# Designing an antibody Fv against bacterial ribosomal protein uS19

The target is uS19, a protein of the bacterial small ribosomal subunit. All structures and outcomes here are computed predictions, and none has been measured in an experiment.

Target sequence: MNGTGQKKPIKTWARRADIQPEFVGHTFAVHNGSQFIPVFITENMVGHKLGEFSPTKKFRIHGGKLAKTEEK

Starting Fv: VH: QVKLVESGGGVVQPGRSLRLSCEASGFTSSTGGMHWVRQAPGKGLEWVAVIYFKGDKKYYADSVKGRFTISRDNSKNTVFMQMDSLRAEDTAVYYCHRLEYRSGKLFDYWGQGTLVTVSS VL: DIQMTQSPSTLSASVGDRVTITCRASQFINDLLAWYQQKPGKAPKLLIYKASRLHSGVPSRFSGSGSETHFTLTISSLQPDDVATYYCQESKTPSPTFGQGTKVEIK

The predicted pose of the binder on its target:
């Protein structure tokens, strides 16, 4: 189902699913254990697991430095 | 076997418009997207826009938002970029670029580029 | 939104030297980084994708490493054919930005 030029993110718990070429251009709402994180699939993500892009902590910038996130 | 060919470049005055085309020949996938990348004379590469074929999702660099519009024909063989309100800083060679997976392999396709010159 | 910073801007080395170019991202991009080579008057070509994967047909003297925010491209033994400008590009977002480029020259 599509709204006006928009598609709803596909909700999923399948964090270990391999990203297939057919996924490119779609947005998945990938569960991280507490919430669904939207993940837009780009070309170079093919072959990765969906969960790699839905970490348990958000990325943060601290005074120009990036904070690491952990993935369950 | 995929080849990308850009066309529609030329010399125009500031404030005018041009329409670029990128035609793909050979086998093309219905997945992924087509990007425009530009390079001003003597300068580096700048990503400009993309259209992803699923849902015709479109994204633009901040430098061109509101002035450039990317689109495609129904066959998905040709991608267009309508460039309105052109400025001197839009002077560049414009490439179309595509990364495509086929049979588990990654293919990197670039066109030859088309020159857009915006000058008085 | 993601800024990609390359260093150095220009690098001059002798044939046979080991050459290293760095690229830093303003945000975590996992391993979603590509390296492109561009020779004057030609379109760029892909060298490395997913930070470390060598694209088909690229000589094995090229290698990539890094993850998260810090990445390197290495040419183990510089050849005359490697004189070019090199660009990194992130591919984590639908708006994938390039680094500003590194020109490699033979001295």
């Amino acid at each position: 189902m599509n709204g006006t030029g928009q598609k709803k993110p596909i909700k999923t718990w399948a964090r270990r699913a391999d990203i297939q070429p057919e996924f490119v251009g779609h947005t998945f709402a990938v569960h991280n254990g507490s919430q669904f994180i939207p993940v837009f699939i780009t070309e170079n993500m093919v072959g990765h697991k969906l969960g790699e892009f839905s970490p348990t902590k958000k990325f943060r910038i601290h005074g120009g430095k990036l904070a690491k996130t952990e993935e369950k | 076997q995929v080849k990308l060919v850009e066309s529609g470049g030329g010399v125009v005055q500031p404030g005018r418009s041009l329409r670029l085309s990128c035609e793909a020949s050979g086998f093309t996938s219905s997945t992924g997207g087509m990007h425009w990348v530009r390079q001003a004379p003597g300068k580096g590469l700048e990503w400009v826009a993309v259209i992803y074929f699923k849902g015709d999702k479109k994204y633009y660099a901040d430098s061109v938002k509101g002035r450039f519009t990317i689109s495609r024909d129904n066959s998905k063989n040709t991608v267009f970029m309508q460039m309105d309100s052109l400025r001197a800083e839009d002077t560049a060679v414009y490439y179309c670029h595509r990364l495509e997976y086929r049979s588990g392999k990654l293919f990197d396709y670039w066109g030859q580029g088309t020159l857009v010159t915006v000058s008085s | 939104d993601i800024q990609m910073t390359q260093s150095p801007s220009t690098l001059s080395a002798s044939v046979g030297d080991r050459v290293t170019i760095t690229c830093r991202a303003s945000q975590f991009i996992n391993d979603l980084l590509a390296w492109y080579q561009q020779k004057p008057g030609k379109a760029p070509k892909l060298l490395i994708y997913k930070a470390s994967r060598l694209h088909s047909g690229v000589p094995s003297r090229f290698s990539g490493s890094g993850s998260e925010t810090h990445f390197t491209l290495t040419i183990s033994s510089l050849q005359p054919d490697d004189v070019a400008t090199y660009y990194c590009q992130e591919s984590k977002t639908p708006s994938p930005t390039f680094g500003q480029g590194t020109k490699v020259e033979i001295k």

Numbering runs sequentially along each chain, not by an antibody scheme.

The starting Fv straddles the target's short E43–M45 helix. Heavy-chain H35 and Y52 hydrogen-bond to target E43, with Y52 also lying against target V24, G25 and F40. Light-chain S91 hydrogen-bonds to target N44 and the T42 backbone, while light-chain N30, D31, L32 and K50 cover the surface around target H48 and F53. Each design is compared with the parent sequence, meaning the best one so far.

## 1. Heavy-chain Y52I, light-chain L32W

Y52I/L32W appears to impair predicted binding severely. In the parent, heavy-chain Y52 sits in CDR-H2 and light-chain L32, in CDR-L1, rests against target N44, M45 and F53. The variant cannot be placed reliably. Isoleucine lacks the ring and hydroxyl of tyrosine, and tryptophan may crowd the leucine's space, so either could be responsible.

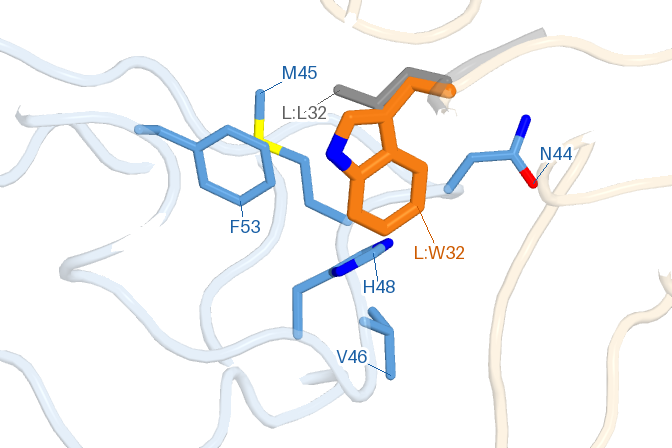
Light-chain L32W, overlaid on the parent's pose near target N44, M45 and F53, with the old side chain gray, the new one orange and target residues blue. Each close-up shows one of several predicted models, with close polar atoms joined by dashes; the text follows the consensus of the predictions, so the two can differ.

## 2. Light-chain Y49F/S91E

The Y49F/S91E variant shows essentially unchanged predicted binding, so the parent stays. Framework position 49 only grazes target N44, with or without its hydroxyl. In CDR-L3, E91 keeps serine's hydrogen bonds to target T42 and N44. The T42 bond uses the binder's backbone, which may help explain why a longer polar side chain is tolerated.

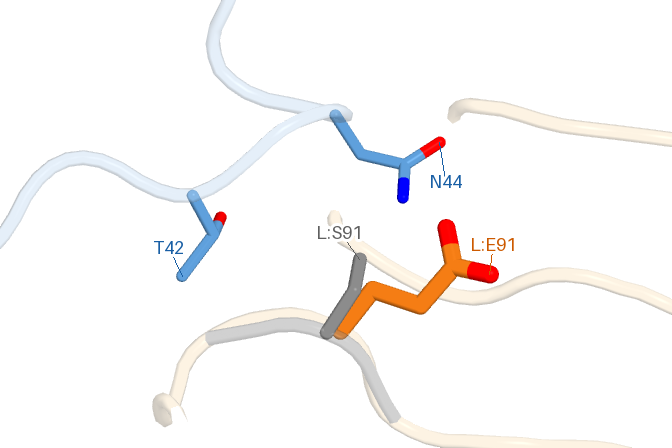
Light-chain S91E beside target T42 and N44.

## 3. Heavy-chain Y52W/Y101K

Against the target, the Y52W/Y101K form is predicted to perform worse than the parent. No trustworthy pose emerges. Tryptophan may be too large for the space between target V24 and F40, while lysine in CDR-H3 puts a charge where Y101 covers the nonpolar target P21 and V46. Both mutations are dropped.

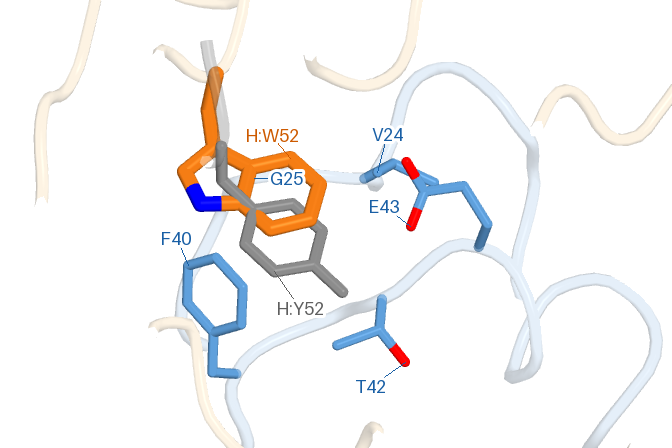
Heavy-chain Y52W with target V24, G25, F40 and E43.

## 4. Heavy-chain K54F, light-chain K92Y

Carrying K54F/K92Y, the binder improves in predicted binding and becomes the parent sequence. Both lysines had only skimmed the target. Now F54 in CDR-H2 packs against target H26, and Y92 in CDR-L3 reaches target L66. Heavy-chain K57, K58 and Y59 also gain contacts with the target's tail at K68, E70 and E71. Rings plausibly cover these surfaces better than flexible, charged lysines, although the gain cannot be divided between the mutations.

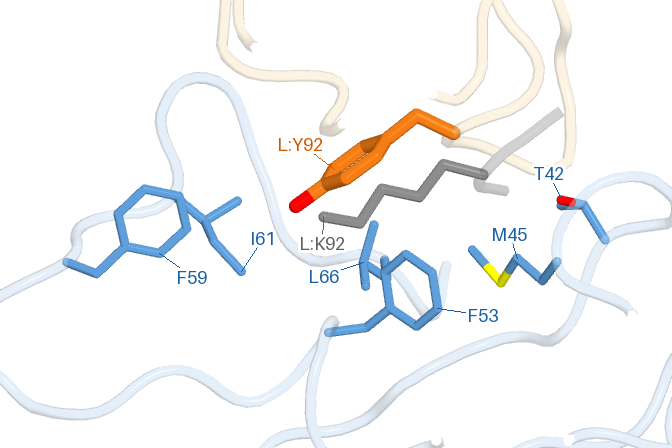
Light-chain K92Y among target T42, M45, F53 and L66.

## 5. Heavy-chain Y52P/F54L

Relative to the parent, Y52P/F54L makes the predicted interaction much weaker, and it is discarded. The Fv again has no dependable placement. Two rings that faced the target's V24–H26 stretch are gone, along with the hydroxyl that bonded to target E43. Proline may also distort CDR-H2.

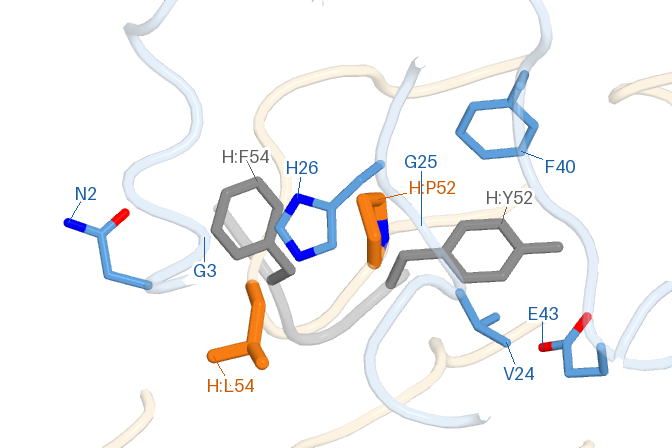
Heavy-chain Y52P/F54L with target V24, G25, H26, F40 and E43.

## 6. Light-chain K50H/S91H

K50H/S91H appears to impair predicted binding and is not kept. In CDR-L2, H50 trades lysine's hydrogen bond to the target V46 backbone for bonds to target N44, while still touching target H48. H91 retains serine's contacts. The heavy chain loses packing against target E70 and K72, though small gains appear elsewhere. Two rings around N44 may fit awkwardly, but the contacts give no clear cause.

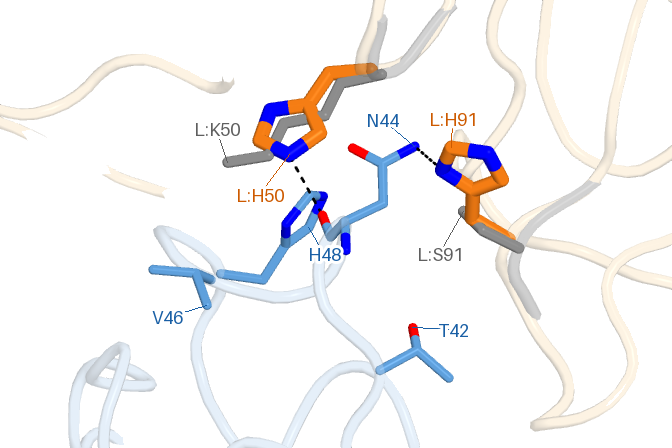
Light-chain K50H/S91H near target T42, N44, V46 and H48, with the parent overlaid on the new pose.

## 7. Heavy-chain G55E, light-chain F28W

The G55E/F28W variant shows improved predicted binding and takes over as parent. The contacts do not explain why. Heavy-chain G55 had brushed target E70, and E55 finds no stable partner in this model. In CDR-L1, F28 had packed against target I61, whereas W28 just grazes target E52. Heavy-chain F54 gains target G25, but the tail contacts from design 4 disappear, suggesting that they are dispensable.

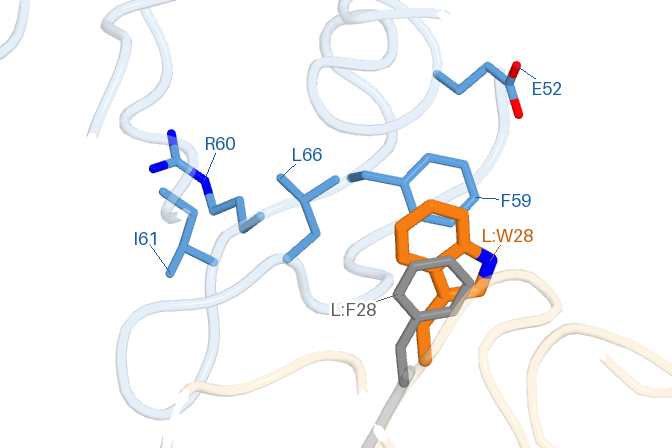
Light-chain F28W with target E52, F59 and I61.

## 8. Heavy-chain L99M, light-chain N30H

Against the target, the L99M/N30H form is predicted to perform better than the parent, and replaces it. In CDR-H3, M99 keeps leucine's contact with target E43 and extends to N44. In CDR-L1, N30 had bonded to the target E52 backbone; H30 hydrogen-bonds to E52 and packs against both it and target F53. Methionine's reach and histidine's polar ring could each contribute.

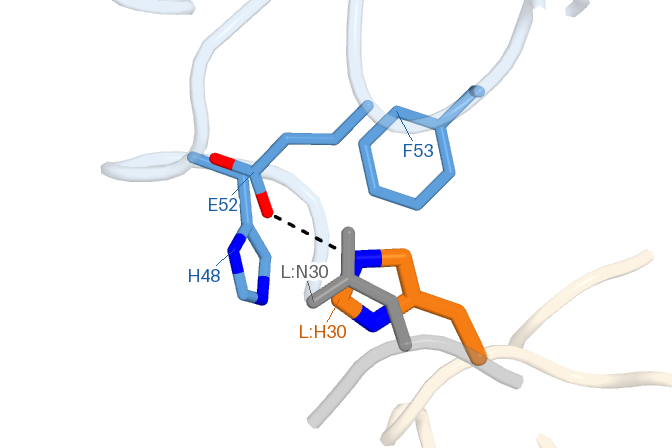
Light-chain N30H beside target H48, E52 and F53.

## 9. Heavy-chain Y52F/Y101V

Carrying Y52F/Y101V, the binder is about unchanged in predicted binding, so the parent remains. F52 loses its contact with target E43, hydrogen bond included, but still lies against target V24, G25 and F40. V101 keeps target V46 and gives up P21. Alongside designs 1, 3 and 5, this suggests that the six-membered ring at position 52 matters more than its hydroxyl.

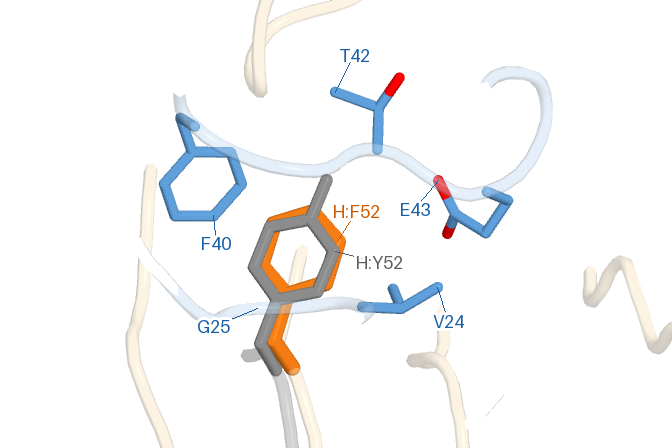
Heavy-chain Y52F with target V24, G25, F40 and E43.

## 10. Heavy-chain F54K, light-chain H30N

Relative to the parent, F54K/H30N makes the predicted interaction weaker and is dropped. Both mutations restore starting residues. K54 merely brushes target E22 and H26, where phenylalanine covered G25 and H26. N30 keeps target F53 but loses E52. Thinner contact at both sites is a likely explanation.

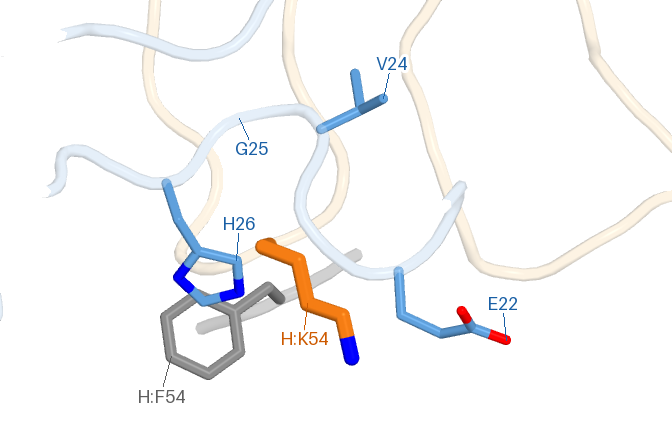
Heavy-chain F54K near target E22, G25 and H26.

## 11. Heavy-chain F54Q, light-chain P94G

F54Q/P94G appears to impair predicted binding greatly and is set aside. Q54 still covers target G25 and H26, even adding a hydrogen bond to H26. In CDR-L3, however, glycine hardly reaches target F40, which proline packed against. The pose moves, and light-chain Y92 loses a contact it had with target M45. Glycine may loosen the loop, but the missing heavy-chain ring could matter too.

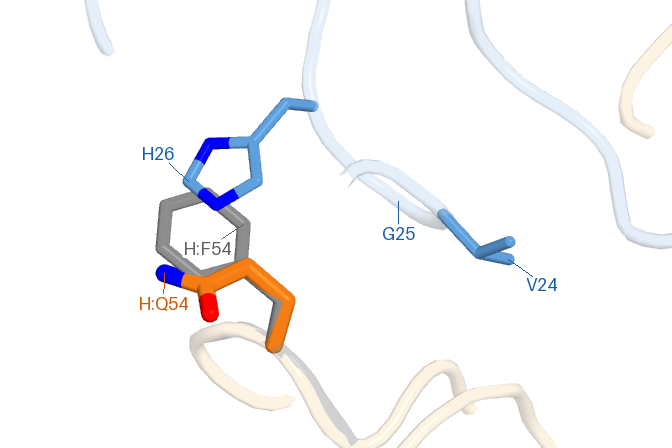
Heavy-chain F54Q beside target V24, G25 and H26.

## 12. Heavy-chain F54L, light-chain S91Y

The F54L/S91Y variant shows sharply reduced predicted binding, leaving the parent in place. L54 keeps contact with target G25 and H26. Y91 retains its backbone bond to target T42 but loses the hydrogen bond to N44. As the Fv shifts, heavy-chain Y52 loses its bond to target E43 and light-chain Y92 leaves target M45. With glutamate tolerated at 91 and histidine also part of a setback, rigid bulk may be the problem.

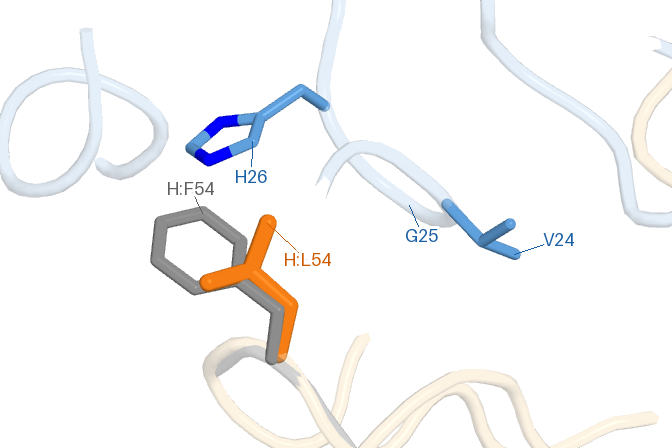
Heavy-chain F54L near target V24, G25 and H26, with the parent overlaid on the new pose.

## 13. Heavy-chain T31I, light-chain P94R

Against the target, the T31I/P94R form is predicted to perform worse than the parent and is not adopted. Position 31 in CDR-H1 packs against target P21 and E22 either way, and R94 still meets target F40, so the contacts leave the result unexplained. Losing proline's rigidity is one possibility, consistent with design 11.

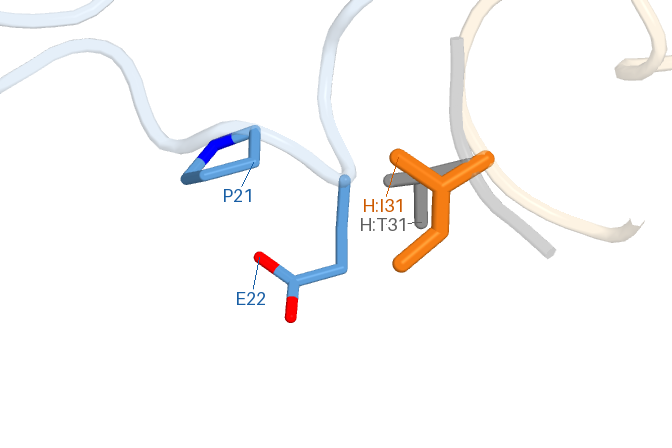
Heavy-chain T31I beside target P21 and E22.

## 14. Heavy-chain F54K, light-chain H30A

Carrying F54K/H30A, the binder is heavily impaired in predicted binding, and the parent stands. K54 touches target H26 but not G25. A30 loses target E52 and scarcely reaches F53, and the pose changes. Design 10 also carries K54 but suffers less with asparagine at 30, suggesting that this position needs enough side chain to reach F53.

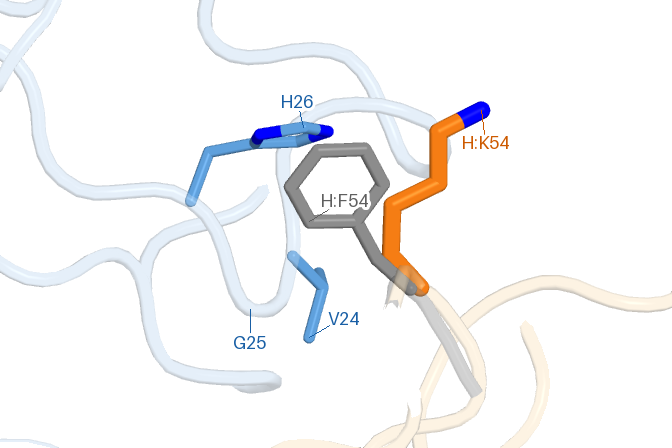
Heavy-chain F54K with target V24, G25 and H26.

## 15. Heavy-chain F54K, light-chain W28F

Relative to the parent, F54K/W28F makes the predicted interaction weaker and is not retained. K54 again keeps only target H26, and F28 has no lasting contact where tryptophan grazed target E52. The Fv shifts, and light-chain Y92 loses target M45. Every design that replaces F54 fares worse, which points toward that ring, although each includes a second mutation.

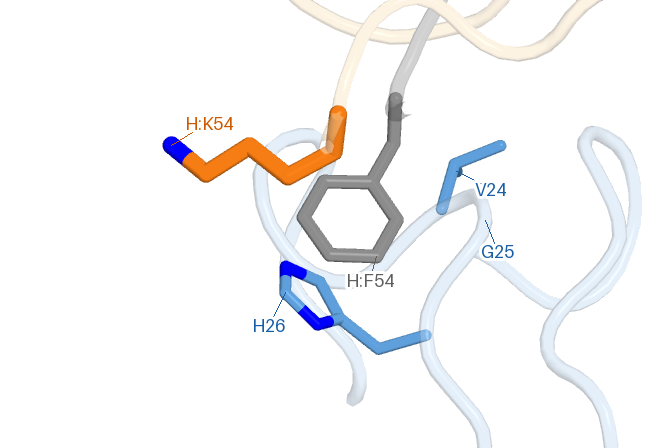
Heavy-chain F54K alongside target V24, G25 and H26.

## The best design

The best design is design 8, carrying heavy-chain K54F/G55E/L99M and light-chain F28W/N30H/K92Y.

Final Fv: VH: QVKLVESGGGVVQPGRSLRLSCEASGFTSSTGGMHWVRQAPGKGLEWVAVIYFFEDKKYYADSVKGRFTISRDNSKNTVFMQMDSLRAEDTAVYYCHRMEYRSGKLFDYWGQGTLVTVSS VL: DIQMTQSPSTLSASVGDRVTITCRASQWIHDLLAWYQQKPGKAPKLLIYKASRLHSGVPSRFSGSGSETHFTLTISSLQPDDVATYYCQESYTPSPTFGQGTKVEIK

It is predicted to bind far better than the start, with moderate confidence in the interface. In the final model, heavy-chain E55 touches target K7, and light-chain Y92 rests against target M45 and F53.

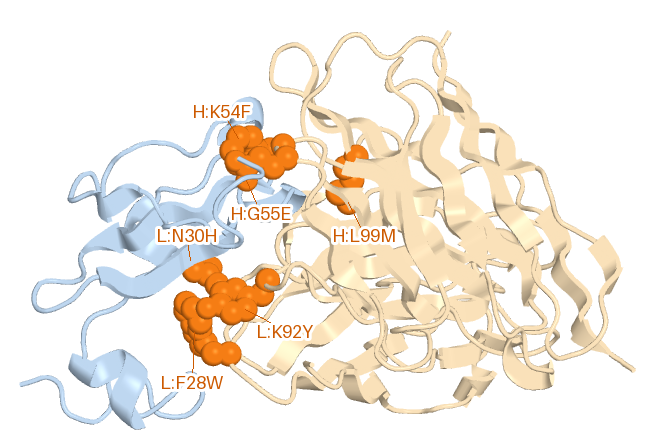
The final complex, with the target pale blue, the binder pale orange and the side chains that differ from the start as orange spheres.

## What this target wants

On the heavy chain, the predictions favor tyrosine or phenylalanine at 52 against target V24, G25 and F40, and phenylalanine at 54 over target G25 and H26. H35 and M99 meet target E43, while tyrosine or valine at 101 covers target V46.

On the light chain, they favor histidine at 30 against target E52 and F53, serine or glutamate at 91 bonding to target N44, tyrosine at 92 near target M45, and proline at 94 against target F40. L32 and K50 are best kept. Light-chain W28 and heavy-chain E55 arrive together with a gain, for unclear reasons.

The predictions argue against isoleucine, proline or tryptophan at heavy-chain 52, losing the ring at heavy-chain 54, shrinking light-chain 30, rings at light-chain 91, and replacing light-chain P94. Since all mutations come in pairs, these individual preferences remain inferences.